# Designing an antibody against the toxin co-regulated pilus protein Q domain

How can an antibody grip a largely helical surface where long, positively charged lysines and arginines lie among tyrosines and small alanines? That is the problem posed by this site on a bacterial toxin co-regulated pilus biosynthesis protein Q C-terminal domain-containing protein.

Target: MFVRYETNLTFRGTQHRKGIFAAMGDLKRMKVMSEQEYYWYKSTAAWFNNNLENPKCFKEPIAPDVRFVAQSWFFNVPSLYLEKSNEVAELLKKYGITVTFRLSIKPGKIIYSDNIQLVVVPNDS

Starting antibody Fv: VH: QVQLVQSGAEVKKPGASVKVSCKAFGYTFTDYDIHWVRQAPGQGLEWVGWINPNNGNTNYAQKFQGRVTMTRDTSISTAYMELSRLRSDDTAVYYCARFEILLDYLDIWGQGTMVTVSS VL: DIQMTQSPSSVSASVGDRVTIACRASESLYHLVNWYQQRPGKAPQLLIYAAEYLQSGVPSRFSGSGSGTDFTLTINSLQPEDFATYYCQQAKEDQTTFGGGTKLEIK

All structures and binding effects here are a prediction model's presumably sensible guesses, not measurements. Numbering is sequential along each chain. Antibody residues are marked heavy or light, and unmarked residues are the target's. Each variant is compared with its parent, the best design so far.

## Heavy T30E + N52Y

Problem: What do an acid in CDR-H1 and a ring in CDR-H2 bring?

Solution: The variant is predicted to bind better and becomes the parent. Heavy E30 forms a salt bridge with R12, where threonine had no steady contact. Heavy Y52 packs against and hydrogen-bonds to R29, which asparagine only grazed. Either mutation could supply the gain.

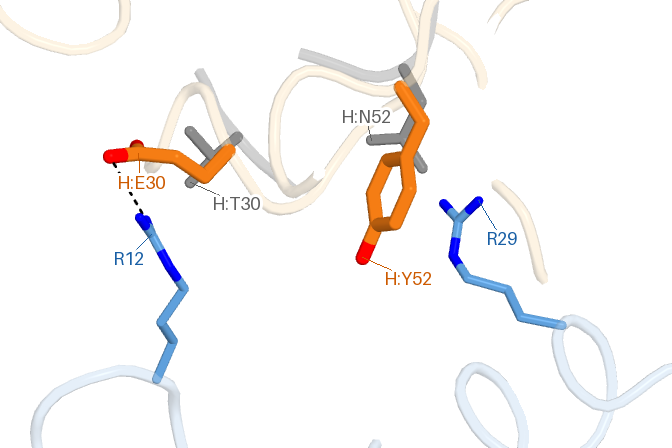
Heavy T30E + N52Y beside R12 and R29, with old side chains gray, new ones orange and target residues blue. Only one of the repeated predictions is pictured each time, with dashes for its possible hydrogen bonds; the text counts only contacts that most of the models share.

## Heavy D33Y + light Y53H

Problem: How do tyrosine in CDR-H1 and histidine in CDR-L2 fare?

Solution: The calculation strongly disfavors them. Heavy D33's salt bridge with R29 disappears, as does heavy E30's with R12. Light H53 hydrogen-bonds to N50 but gives up tyrosine's packing against A46 and N50.

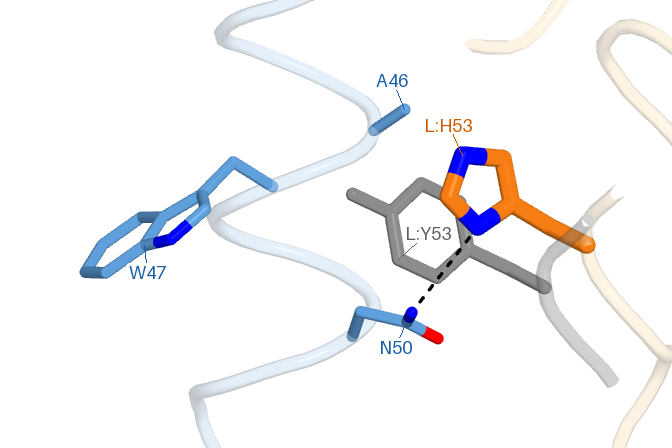
Light Y53H beside A46, W47 and N50.

## Light L32F + K92P + E93I

Problem: What happens when CDR-L1 gains a ring and CDR-L3 exchanges two charges for nonpolar residues?

Solution: These mutations are expected to help and are carried forward. Light L32 touches K42 in the parent, while phenylalanine spans Y39, K42 and S43. This broader coverage may outweigh losses elsewhere, including hydrogen bonds to K42 and E35. Light positions 92 and 93 make no steady contact before or after, but could affect loop shape.

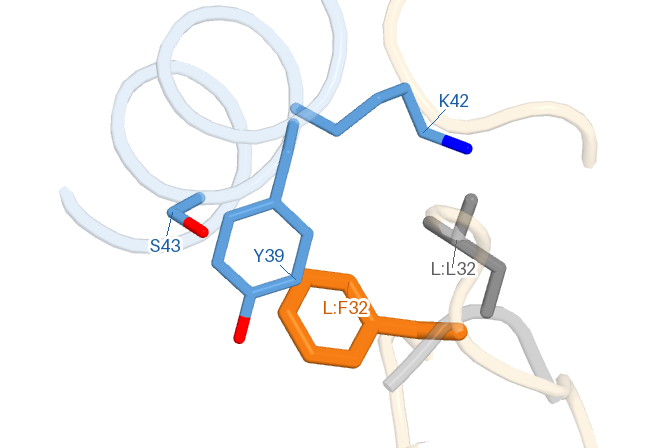
Light L32F beside Y39, K42 and S43.

## Heavy T28E + Y52I

Problem: What follows from glutamate in CDR-H1 and isoleucine in CDR-H2?

Solution: Binding is predicted to weaken. Heavy E28 rests against R67 and F68, which threonine only brushed, but heavy I52 hardly reaches R29. Losing the ring against that arginine probably costs more than the new contacts repay.

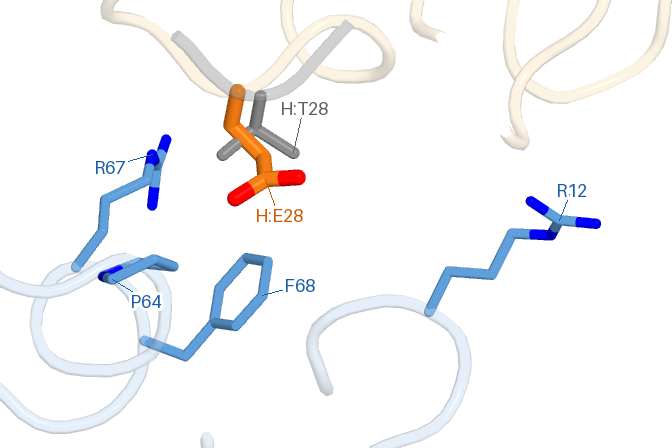
Heavy T28E beside R12, P64, R67 and F68.

## Heavy N54S + light Y53F

Problem: What comes of shortening a CDR-H2 side chain and removing a CDR-L2 hydroxyl?

Solution: The variant is predicted to bind far worse. Heavy position 54 still skims R12, and light F53 keeps the packing against A46 and N50. Elsewhere, light Y49 loses its hydrogen bond to the N50 backbone and light Y30 leaves E35. These modest shifts do not readily explain so large a drop.

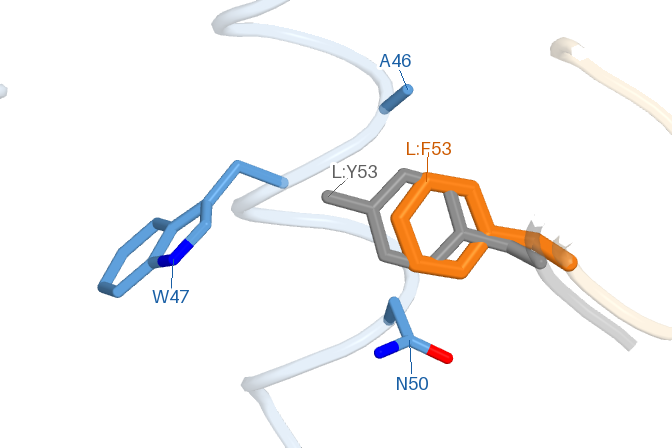
Light Y53F beside A46, W47 and N50.

## Heavy D33Y + Y52Q + L102M

Problem: What if both residues facing R29 from CDR-H1 and CDR-H2 change, alongside a CDR-H3 leucine?

Solution: This is expected to hurt greatly. Heavy Y33 and Q52 make no steady contact, so R29 loses a salt bridge and an aromatic partner. Heavy M102 retains leucine's contact with M24, but not with Y41.

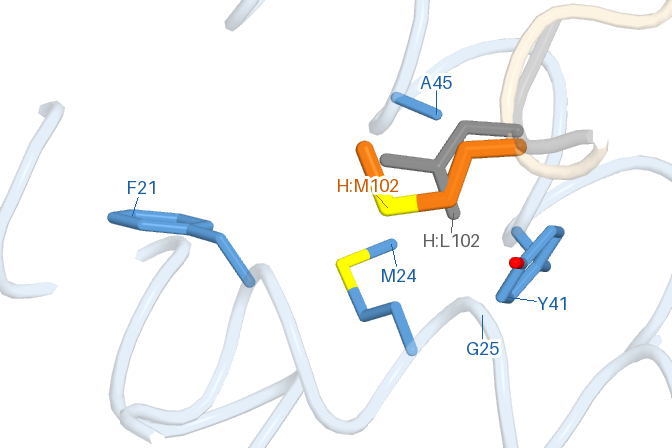
Heavy L102M beside F21, M24, G25, Y41 and A45.

## Light Y30K + Y53F + D94G

Problem: How does one mutation in each light-chain CDR play out?

Solution: The combination is strongly disfavored, and the calculation finds no reliable placement for the antibody. It removes light Y30's ring from E35 and Y39, light Y53's hydroxyl, and light D94's charge opposite K31. The added lysine may also suit this basic site poorly.

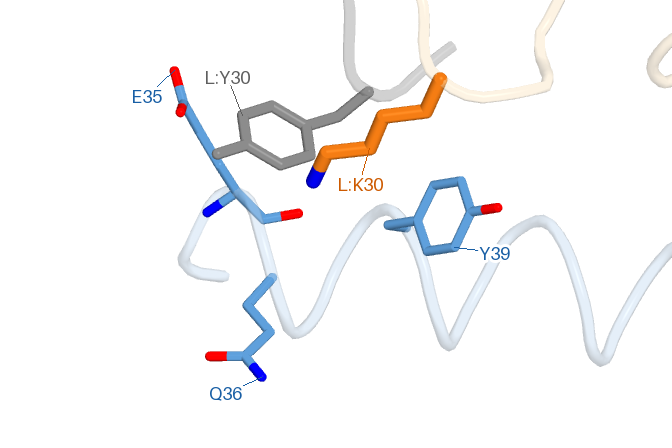
Light Y30K, overlaid on the parent's pose, beside E35, Q36 and Y39.

## Heavy Y32N + light Y53S + light D94G

Problem: What do three smaller side chains do?

Solution: Predicted binding is much weaker, and the pose is too uncertain to show new contacts. Heavy Y32 has no steady target contact in the parent, so losing light Y53's packing and light D94's salt bridge is a plausible, though unisolated, cause.

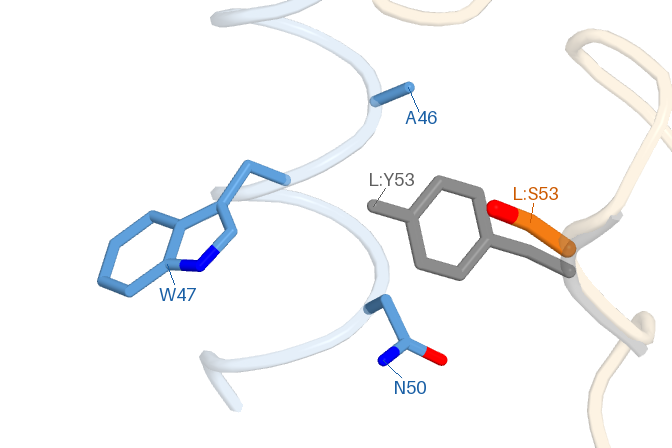
Light Y53S, overlaid on the parent's pose, beside A46, W47 and N50.

## Heavy I101S + light Y53I

Problem: How does the site receive serine in CDR-H3 and isoleucine in CDR-L2?

Solution: The pair is expected to hurt badly, and no dependable pose emerges. In the parent, heavy I101 lies against K28 and R29, and light Y53 covers A46 and N50. Both replacements probably offer too little packing surface.

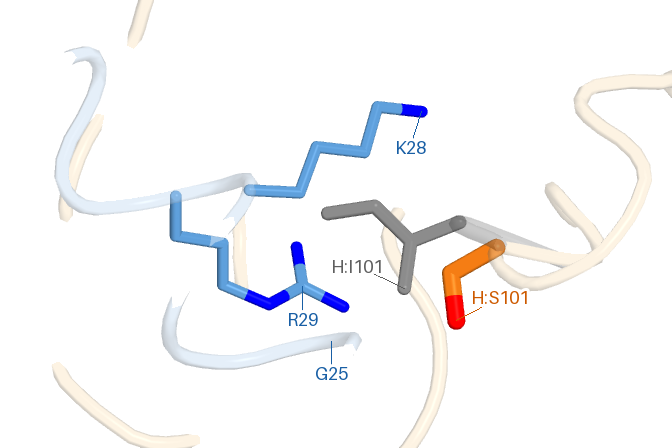
Heavy I101S beside G25, K28 and R29.

## Heavy Y52N + heavy L103A + light Y30F

Problem: What results from restoring an asparagine, shortening a leucine and removing a hydroxyl?

Solution: The calculation heavily disfavors this variant and cannot place it confidently. The mutations remove the ring against R29 and most of the CDR-H3 side chain against A45, A46 and N49, probably loosening two patches at once. Light position 30 keeps its ring.

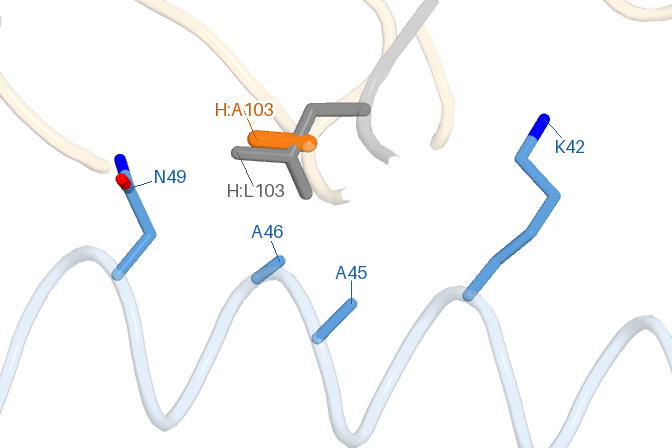
Heavy L103A beside K42, A45, A46 and N49.

## Heavy F99E + I101F

Problem: What if CDR-H3 swaps one ring for an acid and gains another two positions along?

Solution: Binding is predicted to strengthen, making this the new parent. Heavy E99 forms a salt bridge with K28, where phenylalanine had no steady contact. Heavy F101 shifts its packing from K28 to A22 and G25, stays against R29, and adds a backbone hydrogen bond to it. Small alanine and glycine plausibly leave room for the ring. The gain comes despite two lost salt bridges, heavy D33 to R29 and heavy D104 to K28.

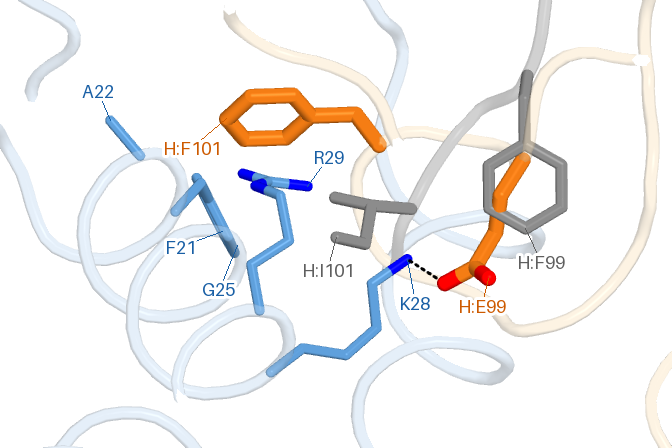
Heavy F99E + I101F beside F21, A22, G25, K28 and R29.

## Heavy E99F + F101L

Problem: How do phenylalanine and leucine compare at these same positions?

Solution: They are predicted to bind far worse. Heavy F99 forfeits the K28 salt bridge. Heavy L101 touches G25, K28 and R29 but loses A22 and the backbone hydrogen bond to R29. Because both positions change again, their contributions remain entangled.

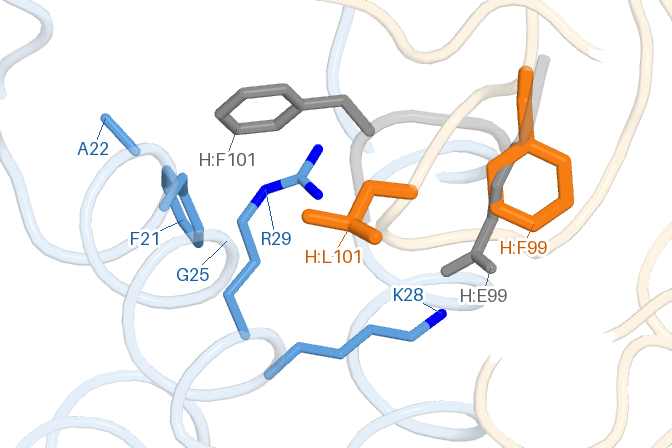
Heavy E99F + F101L beside F21, A22, G25, K28 and R29.

## Heavy Y52G + D104G

Problem: What do glycines in CDR-H2 and CDR-H3 do?

Solution: They are predicted to weaken binding sharply, leaving no trustworthy pose. The ring against R29 and the acid paired with K42 are both gone, and glycine may also make the loops floppier.

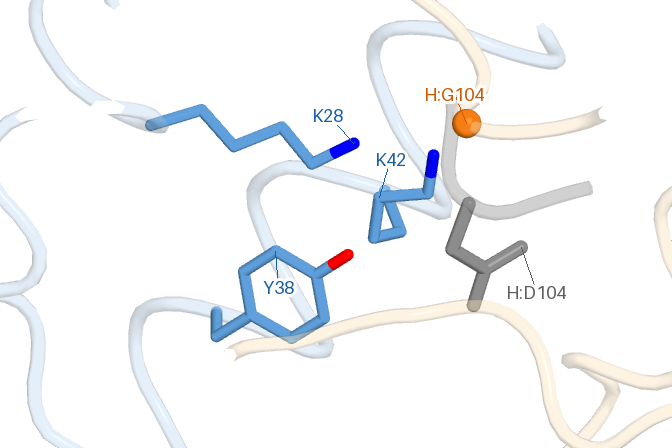
Heavy D104G beside K28, Y38 and K42.

## Heavy L103A + light Y30F + light A91T

Problem: What if CDR-H3 loses bulk, CDR-L1 loses a hydroxyl and CDR-L3 gains one?

Solution: The calculation disfavors the trade. Light T91 adds a hydrogen bond to K42, but light F30 loses E35 while keeping Q36 and Y39. Heavy A103 retains its backbone hydrogen bond to K28 yet no longer reaches A45, A46 or N49. The lost packing seems to outweigh the new polar contacts.

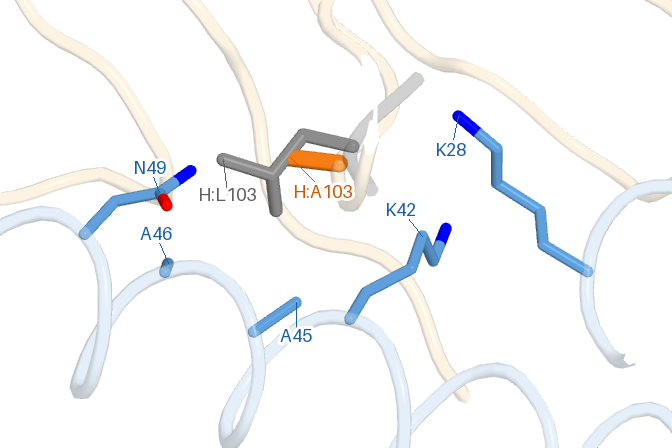
Heavy L103A beside K28, K42, A45, A46 and N49.

## Heavy G26I + Y27H

Problem: What do isoleucine and histidine offer at the start of CDR-H1?

Solution: Predicted binding is about unchanged, so the parent stays. Heavy I26, like glycine, only grazes the target. Heavy H27 keeps tyrosine's contact with E60, adds a backbone hydrogen bond to it, and reaches P61 and R67. These extra loop contacts bring no evident benefit.

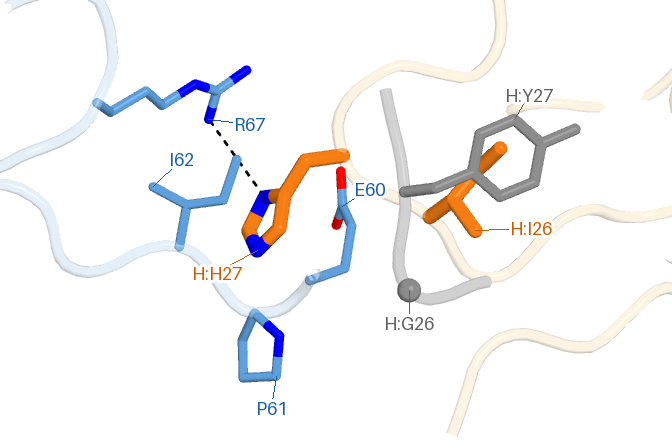
Heavy G26I + Y27H beside E60, P61, I62 and R67.

## What this target wants

The best design carries heavy T30E + N52Y + F99E + I101F and light L32F + K92P + E93I. It is predicted to bind far better than the start, with a confidently modelled interface.

Final design: VH: QVQLVQSGAEVKKPGASVKVSCKAFGYTFEDYDIHWVRQAPGQGLEWVGWIYPNNGNTNYAQKFQGRVTMTRDTSISTAYMELSRLRSDDTAVYYCAREEFLLDYLDIWGQGTMVTVSS VL: DIQMTQSPSSVSASVGDRVTIACRASESLYHFVNWYQQRPGKAPQLLIYAAEYLQSGVPSRFSGSGSGTDFTLTINSLQPEDFATYYCQQAPIDQTTFGGGTKLEIK

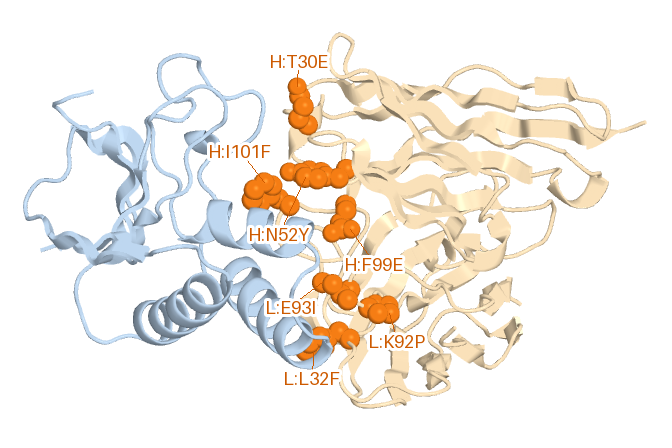
The final complex, with the target pale blue, the antibody pale orange and side chains that differ from the start as orange spheres.

The predictions favor acids facing the target's positive charges: in the final model, heavy D31 pairs with R12, heavy D33 with K31, heavy E99 with K28 and heavy D104 with K42. They also favor broad packing surfaces: heavy Y52 on R29, heavy F101 over A22 and G25, heavy L103 against A45, A46 and N49, light F32 across Y39, K42 and S43, and light Y53 on A46 and N50.

Since mutations always come in groups, these preferences are inferences. The predictions argue against shrinking those packing residues, replacing light Y53 even with phenylalanine, or stripping away the acids that face the target's lysines and arginines.